A phenylalanine stands among leucine, isoleucine and valine side chains on the strands of the Likavirus head-to-tail stopper. That greasy patch, with the loops around it, is the site for our 88-residue helical minibinder. The structures here are computed, and so are the binding verdicts drawn from their interfaces; nothing is measured.

The target, possibly one domain of the protein, is: MTLTDYEAISNLPVGSKVIDNDGDTGEKLANGEWYVPGFGSKQDAYFFTLPVEVETLGEVGPSFRTADMPDIHTLRDLEALPDGTLIVGLDPQETIRFKQDGNWIDPKKPVGTTWGLNTYVLARRYGVQVVLQPV

The starting binder is: DDDDDDKYKVKFFIKLIINSKYSEQNKMQLLNLIASIIRRAKGKGSKKLLQFILEALEELLQSKKVKSSPIKFEIKKLIKIVKKIINQ

The predicted pose of the binder on its target:
């Protein structure tokens, strides 16, 4: 599917993957921004050079989270958050992590599960947002 | 399985919503995450996941631990949305 209109690109579902006329690829994130390898997240549709090919159409519509909400990308900022903090990734799957006993855990899985994205990679690649934390 | 992960997230978020230690703003953000899961379930066409979410939200609305009118209103809004999607 070929798009020649920036509004159409902006309206693509979360998880859509595109390639532009310059060969740059993008992945639509949960906050409506684009992740572009080599340029990072926080891109909008105007980054791309028209025409744009949609290589994968995402399954999820726009998120309620906004592009201008603060997000965390560094290990230092993750380590500073207190136990009891819940974060959500801006990846299309909206990965959650919960801080317990000084560690970021997947609350679904037992301690020591290693098959998902670690929390640092999640934050560096996509960014994470704090959903809640103790007072 | 994506559906199993999303079912767990819904249950986990509801557990936090009924916890009196979290603010109304925190609970509203948790409901927004459930709304994102509803949209994902719609996009996948997963009626099973939508039905699971509907039942979970209806149980939440009846909980004595949910007293806030804005929170109750948002829960009712999500229930209406899910019913509309299921009945399409």
């Amino acid at each position: 599917m070929t798009l020649t209109d920036y509004e159409a690109i902006s309206n693509l579902p979360v998880g859509s993957k595109v390639i532009d006329n310059d060969g740059d690829t993008g992945e639509k994130l949960a906050n409506g921004e684009w992740y572009v390898p080599g340029f990072g997240s926080k891109q909008d549709a105007y980054f791309f050079t028209l025409p744009v090919e949609v290589e994968t159409l995402g399954e999820v519509g726009p998120s309620f989270r906004t592009a201008d909400m603060p997000d965390i990308h560094t290990l230092r900022d993750l380590e500073a958050l207190p136990d009891g903090t819940l974060i959500v990734g801006l990846d299309p799957q909206e990965t959650i992590r919960f801080k317990q006993d000084g560690n970021w855990i997947d609350p679904k899985k037992p301690v020591g599960t290693t098959w998902g994205l670690n929390t640092y990679v999640l934050a560096r690649r996509y960014g994470v947002q704090v959903v809640l934390q103790p007072v | 399985d994506d559906d199993d992960d999303d079912k767990y997230k819904v249950k986990f978020f509801i557990k936090l919503i009924i916890n009196s230690k979290y603010s109304e703003q925190n609970k509203m953000q948790l409901l927004n995450l459930i709304a994102s899961i509803i949209r994902r379930a719609k996009g996948k066409g997963s009626k099973k996941l939508l039905q699971f979410i509907l039942e979970a939200l209806e149980e939440l609305l009846q909980s004595k631990k949910v007293k806030s009118s804005p929170i109750k209103f948002e829960i009712k809004k999500l229930i209406k949305i899910v019913k509309k999607i299921i009945n399409q």

The binder's first helix lies against target Leu86, Ile96, Phe98 and Pro107, and its second runs past target Val131, Leu132 and Glu94. Every swap is in the binder, and each mutant is built on and compared with the best design so far.

Does p.Glu74Phe give the binder better predicted affinity? No, about equal. Position 74 lies on the fourth helix, where neither glutamate nor phenylalanine keeps contact with the target. An aromatic ring has little to offer without a surface to cover, and we keep the starting design.

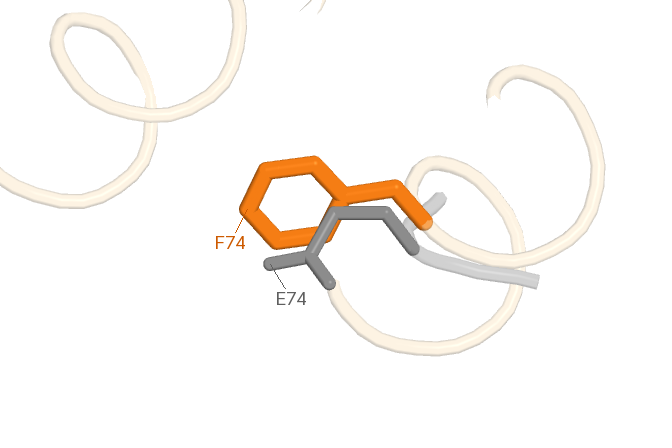
The p.Glu74Phe swap has no target residue near enough to draw; close-ups show the old side chain in gray, the new in orange and target residues in blue. The close-ups each come from a single predicted structure, whose polar contacts are dashed; the text counts only contacts that most of the models share.

If we make p.Asn32Leu, does modelled binding suffer? No, it holds steady. On the second helix, Asn32 rests against target Phe64. Leucine might seem a natural partner for that ring, yet it makes no lasting contact. Binder Arg40 gains a salt bridge to target Glu59, but with no net benefit we set the mutant aside.

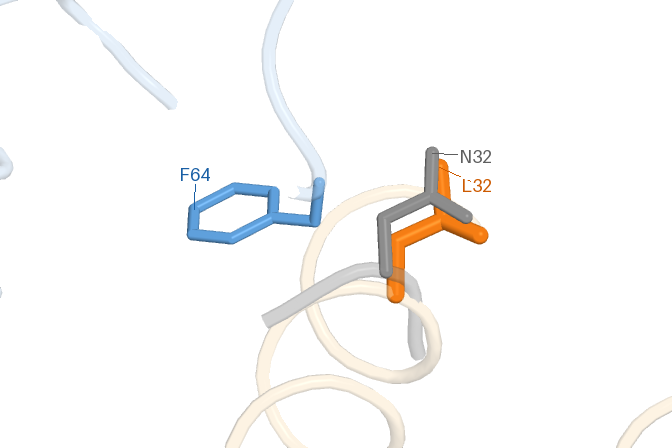
The p.Asn32Leu swap with target Phe64.

Does p.Asp4Thr raise, lower or preserve predicted binding? It preserves it. Neither residue engages the target from this spot near the start of the first helix. Neighbouring Asp5 adds packing against target Lys108, but the charge at position 4 appears dispensable. Aspartate stays.

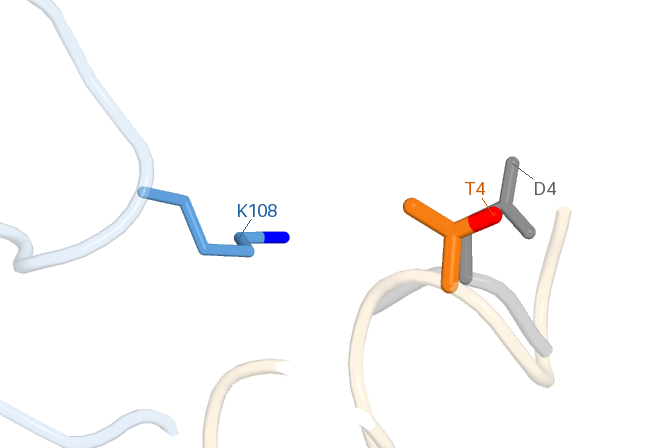
The p.Asp4Thr swap with target Lys108.

Is computed binding better after p.Ser36Asn, or not? Not better; essentially unchanged. Ser36, on the second helix, hydrogen-bonds to target Glu94, whereas asparagine leans against target Phe64. One modest interaction seems to pay for the other, and we keep serine.

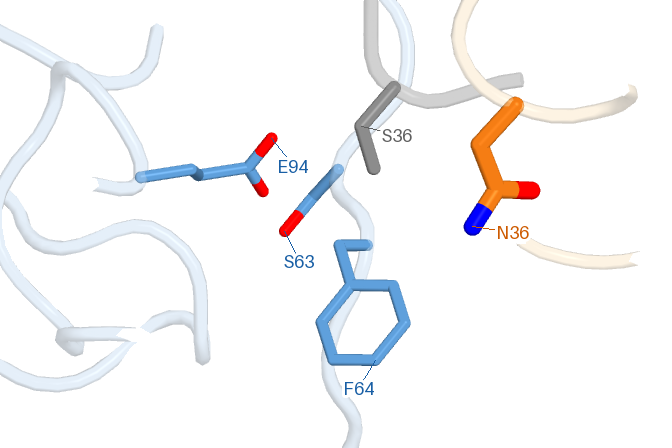
The p.Ser36Asn swap with target Ser63, Phe64 and Glu94.

Should we expect better affinity from p.Gln29Trp? No, about the same. Gln29, also on the second helix, touches target Val131, and tryptophan extends that contact to Met69. Meanwhile binder Leu16 reaches target Leu132, and binder Phe12 trades target Phe98 for Leu86. The big ring is accommodated without any clear advantage, so we leave it behind.

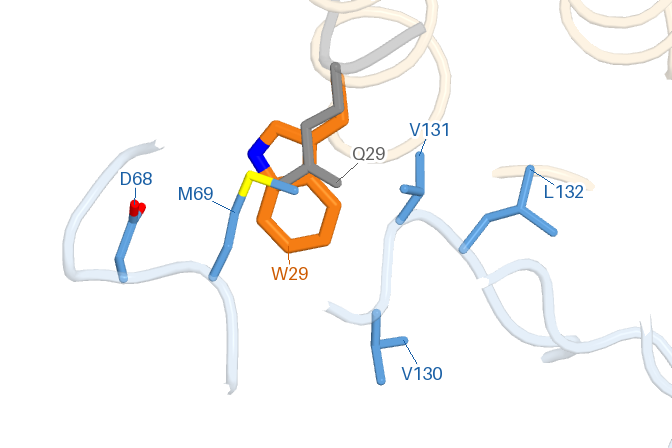
The p.Gln29Trp swap with target Asp68, Met69, Val130, Val131 and Leu132.

Would p.Asp4His hurt predicted binding? No, it holds steady. Histidine finds no stable partner, just as aspartate and threonine find none. Binder Tyr8 loses its hydrogen bond to the backbone of target Lys108 at no evident cost. We still have the starting design.

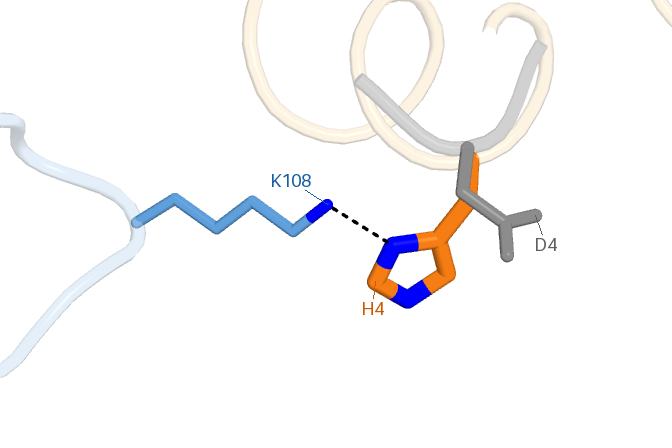
The p.Asp4His swap with target Lys108.

Which way does p.Gln29Asn move modelled binding, if at all? It raises it. Asparagine keeps glutamine's contact with target Val131 and adds a hydrogen bond to that residue's backbone. Being one carbon shorter probably puts the amide in the right place. Binder Leu16 also reaches target Leu132, but it does so in the tryptophan mutant too, making the hydrogen bond the likelier explanation. This becomes the best design so far.

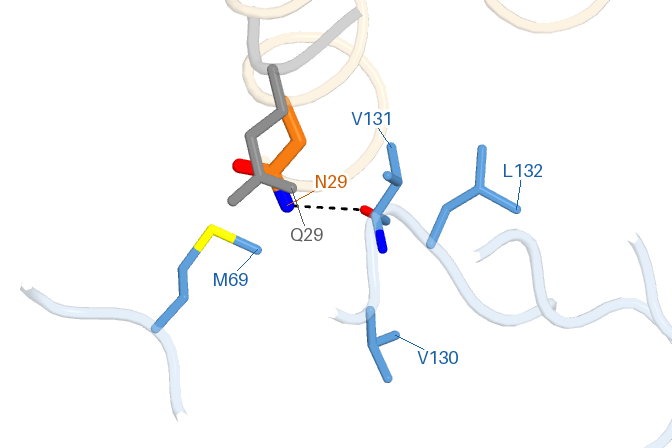
The p.Gln29Asn swap with target Met69, Val130, Val131 and Leu132.

Is predicted binding better after p.Asn26Gly? Better, yes. Asn26, on the second helix, sits against target Leu132, while glycine only grazes Val131 and Leu132. The gains come elsewhere: binder Leu16 meets target Leu86 and Phe98, and binder Lys21 meets target Pro134. Removing the side chain may let the surrounding binder settle more snugly. We carry Gly26 forward with Asn29.

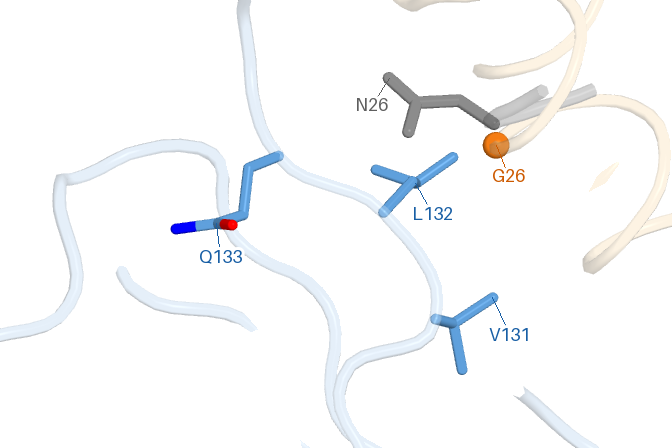
The p.Asn26Gly swap with target Val131, Leu132 and Gln133.

Does p.Leu33Val bring better computed affinity? No, poorer. From the second helix, Leu33 spans target Val88 and Val131, but valine reaches only Val131. Binder Leu30 picks up target Leu86, apparently without making up the loss. Valine is shorter and less comfortable in a helix, and either could matter. Leucine stays.

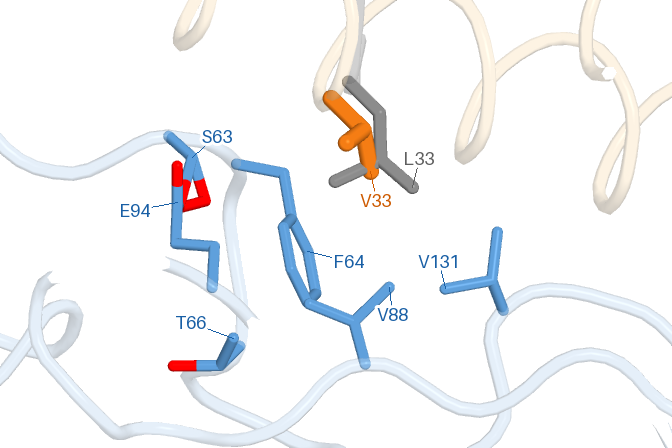
The p.Leu33Val swap with target Ser63, Phe64, Thr66, Val88, Glu94 and Val131.

If we make p.Tyr22Phe, is binding expected to suffer? Yes, it is. In the loop between the first two helices, Tyr22 now hydrogen-bonds to the backbone of target Gly84 and lies along Leu132, Gln133 and Pro134. Phenylalanine, lacking the hydroxyl, keeps only Leu132, and the first helix's contacts rearrange. The hydroxyl probably pins the ring in place, so we retain tyrosine.

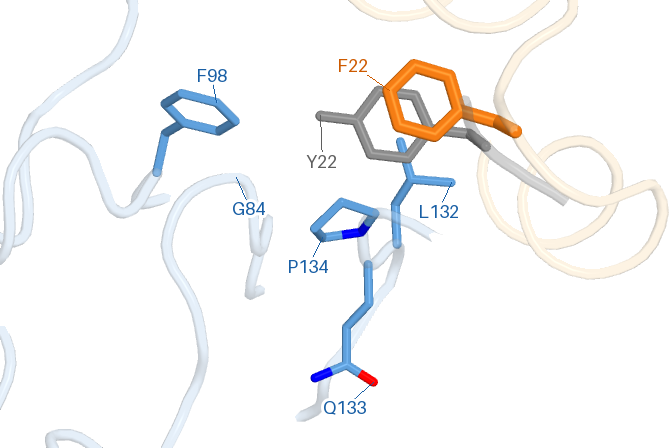
The p.Tyr22Phe swap with target Gly84, Phe98, Leu132, Gln133 and Pro134.

Will p.Gly26Ile raise, lower or preserve predicted binding? It lowers it sharply. Isoleucine makes the firm contact with target Leu132 that glycine lacks. However, binder Phe13 and Leu16 lose target Leu86, and binder Phe12 moves from target Phe98 to Leu86. The branched side chain plausibly acts as a wedge, disturbing the first helix's fit. Glycine stays.

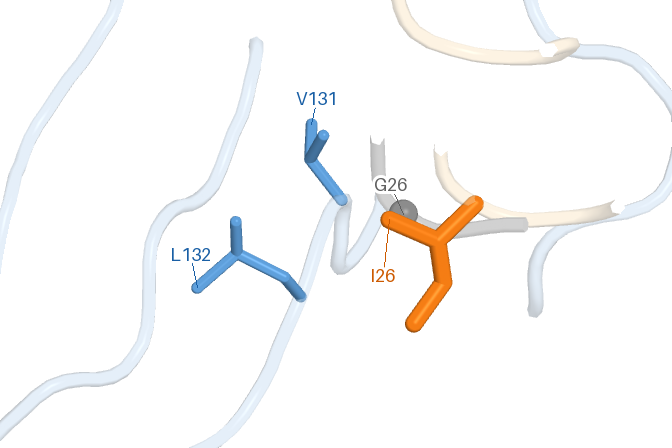
The p.Gly26Ile swap with target Val131 and Leu132.

Is modelled binding better after p.Leu16Met, or not? Not better; it is worse. On the first helix, methionine touches the same target residues as leucine: Leu86, Phe98 and Leu132. Yet the binder shifts, Lys21 leaves target Pro134, and Tyr22 loses its bond to target Gly84. Leucine's branched shape may seat the binder in a way that a flexible chain cannot, and we keep it.

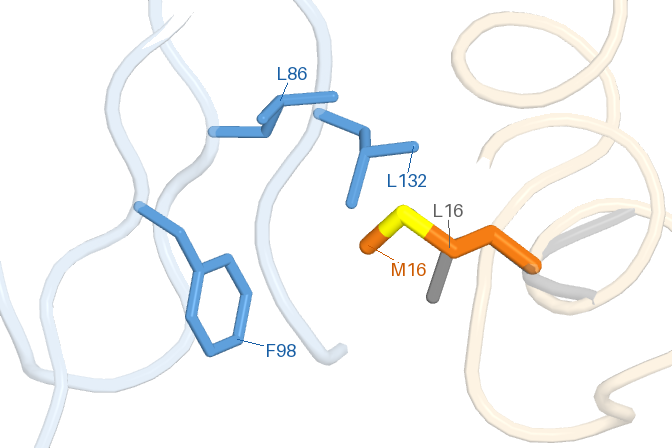
The p.Leu16Met swap with target Leu86, Phe98 and Leu132, the old binder laid onto the new pose.

Does p.Leu16Arg improve predicted affinity? No, affinity is expected to fall. Of leucine's target partners, arginine keeps only Leu132, and the binder's loop loses the same Pro134 and Gly84 contacts as with methionine. A charge is ill suited to this oily patch, though the methionine result suggests that shape matters too. Leu16 remains.

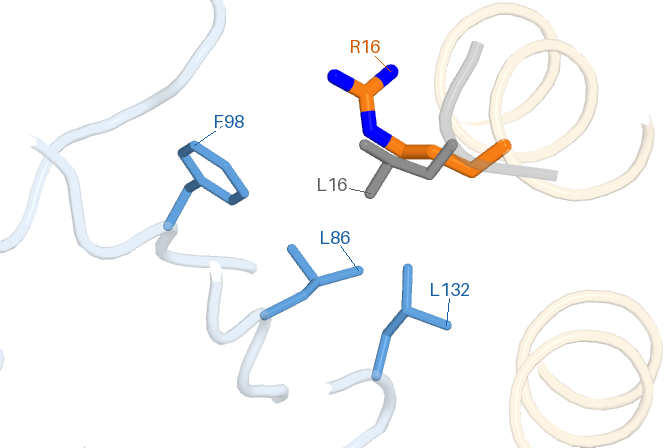
The p.Leu16Arg swap with target Leu86, Phe98 and Leu132.

Would computed binding suffer with p.Lys9Gln? No, it holds steady. Lys9, on the first helix, hydrogen-bonds to the backbone of target Gln93 and Glu94 and rests on Ile96. Glutamine gives up those bonds, keeps Ile96 and touches target Lys108. New salt bridges, from binder Asp5 to target Lys109 and binder Asp6 to target Lys108, may offset this and other lost contacts. We stay with lysine.

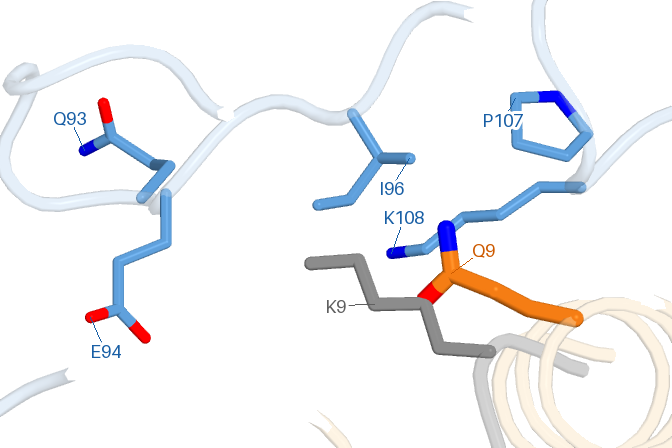
The p.Lys9Gln swap with target Gln93, Glu94, Ile96, Pro107 and Lys108.

What do p.Lys21Gln and p.Gly26Ala together do to predicted binding? They lower it greatly. In the loop, Lys21 lies against target Pro134 and forms a backbone-to-backbone hydrogen bond with Val135; glutamine merely brushes them. Alanine presses on target Leu132, the binder shifts, and the first helix loses the same contacts as with Ile26. That resemblance casts suspicion on alanine, but asparagine is larger, so size alone may not explain it, and neither swap is tested separately. We take neither.

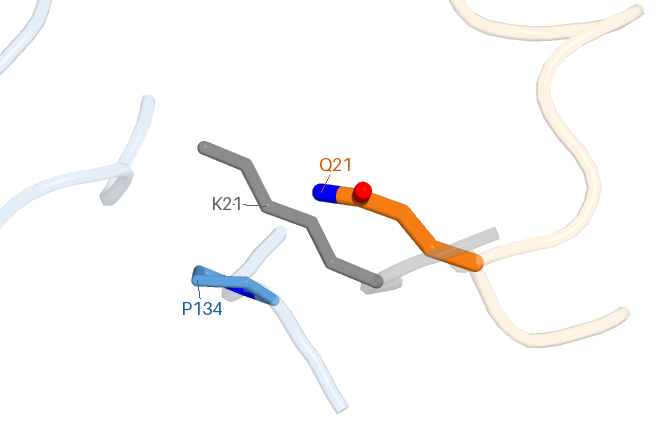
The p.Lys21Gln swap with target Pro134.

Is expected binding better after p.Phe12Trp? No, it is worse. Tryptophan keeps this first-helix position's contacts with target Phe98 and Pro107 and even hydrogen-bonds to the Pro107 backbone. Binder Asn29 also gains target Thr66. These contacts do not explain the decline, and we keep phenylalanine.

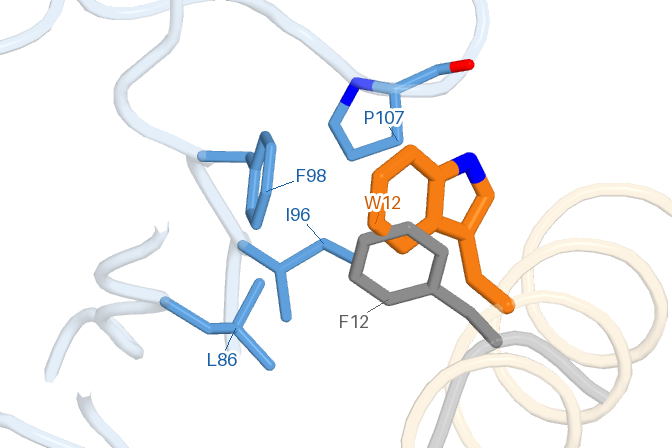
The p.Phe12Trp swap with target Leu86, Ile96, Phe98 and Pro107.

Do p.Phe13Tyr and p.Met28Lys together give better predicted affinity? Yes, they do. On the first helix, tyrosine covers target Leu86 and Ile96 just as phenylalanine does. On the second, neither methionine nor lysine at position 28 holds onto the target. Both swaps add polarity, but the contacts reveal no reason for the gain, and we cannot credit either alone. The pair joins the best design so far.

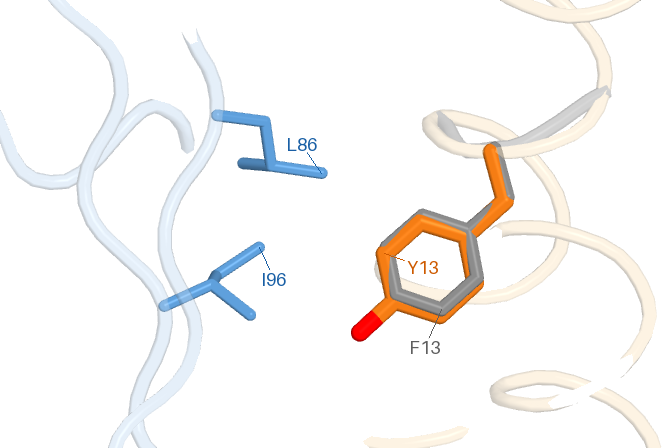
The p.Phe13Tyr swap with target Leu86 and Ile96, the old binder laid onto the new pose.

If we make p.Arg39Ser, does modelled binding suffer? No, it stays about level. In the starting design, Arg39 on the second helix hydrogen-bonds to the backbone of target Pro62, but by now it has no steady partner. Serine only skims target Val60, Gly61 and Pro62, so little seems lost or gained. Arginine stays.

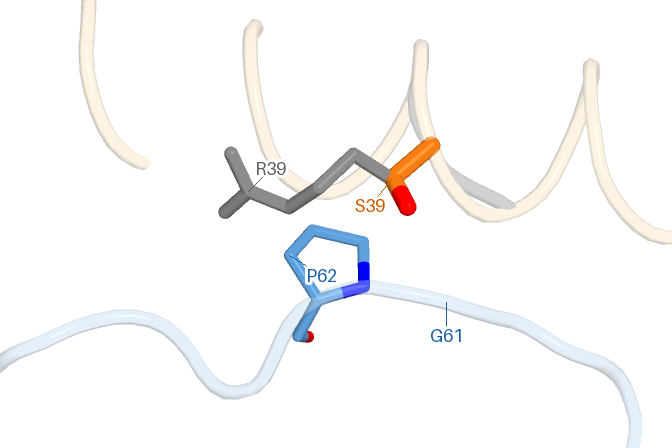
The p.Arg39Ser swap with target Gly61 and Pro62, the old binder laid onto the new pose.

The best design overall therefore carries p.Phe13Tyr, p.Asn26Gly, p.Met28Lys and p.Gln29Asn. It is predicted to bind far better than the start, with a confidently modelled interface.

Its sequence is: DDDDDDKYKVKFYIKLIINSKYSEQGKKNLLNLIASIIRRAKGKGSKKLLQFILEALEELLQSKKVKSSPIKFEIKKLIKIVKKIINQ

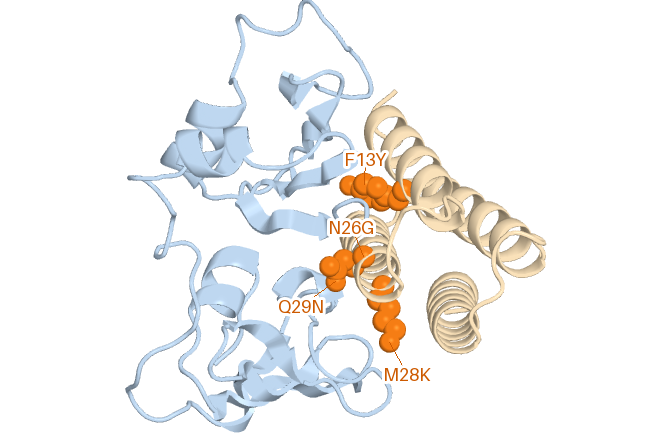
The final complex, with the target in pale blue, the binder in pale orange and the side chains that differ from the start as orange spheres.

So what does this target want from a binder? The predictions favor a closely fitted hydrophobic core: phenylalanine at binder position 12 against target Ile96, Phe98 and Pro107, an aromatic ring at 13 over Leu86 and Ile96, and leucine at 16 among Leu86, Phe98 and Leu132. Leucines at binder positions 30 and 33 extend that cover over target Val131, Leu132 and Val88. Tyrosine at 13 is favored in company with lysine at 28.

Around the core, the models favor hydrogen bonds to the target's backbone, from binder Tyr22 to Gly84 and from binder Asn29 to Val131, with glycine at binder position 26 leaving room beside target Leu132. Binder Tyr8, Lys9, Lys21, Ser36 and Arg40 supply further polar contacts, while the swaps tried at 4, 9, 32, 36, 39 and 74 make little predicted difference.

The predictions argue against bulk at 26, removing the hydroxyl at 22, shortening the side chain at 33, enlarging the ring at 12, and a flexible or charged replacement at 16. On this surface, a side chain's own contacts appear to count for no more than how well it lets its neighbours sit.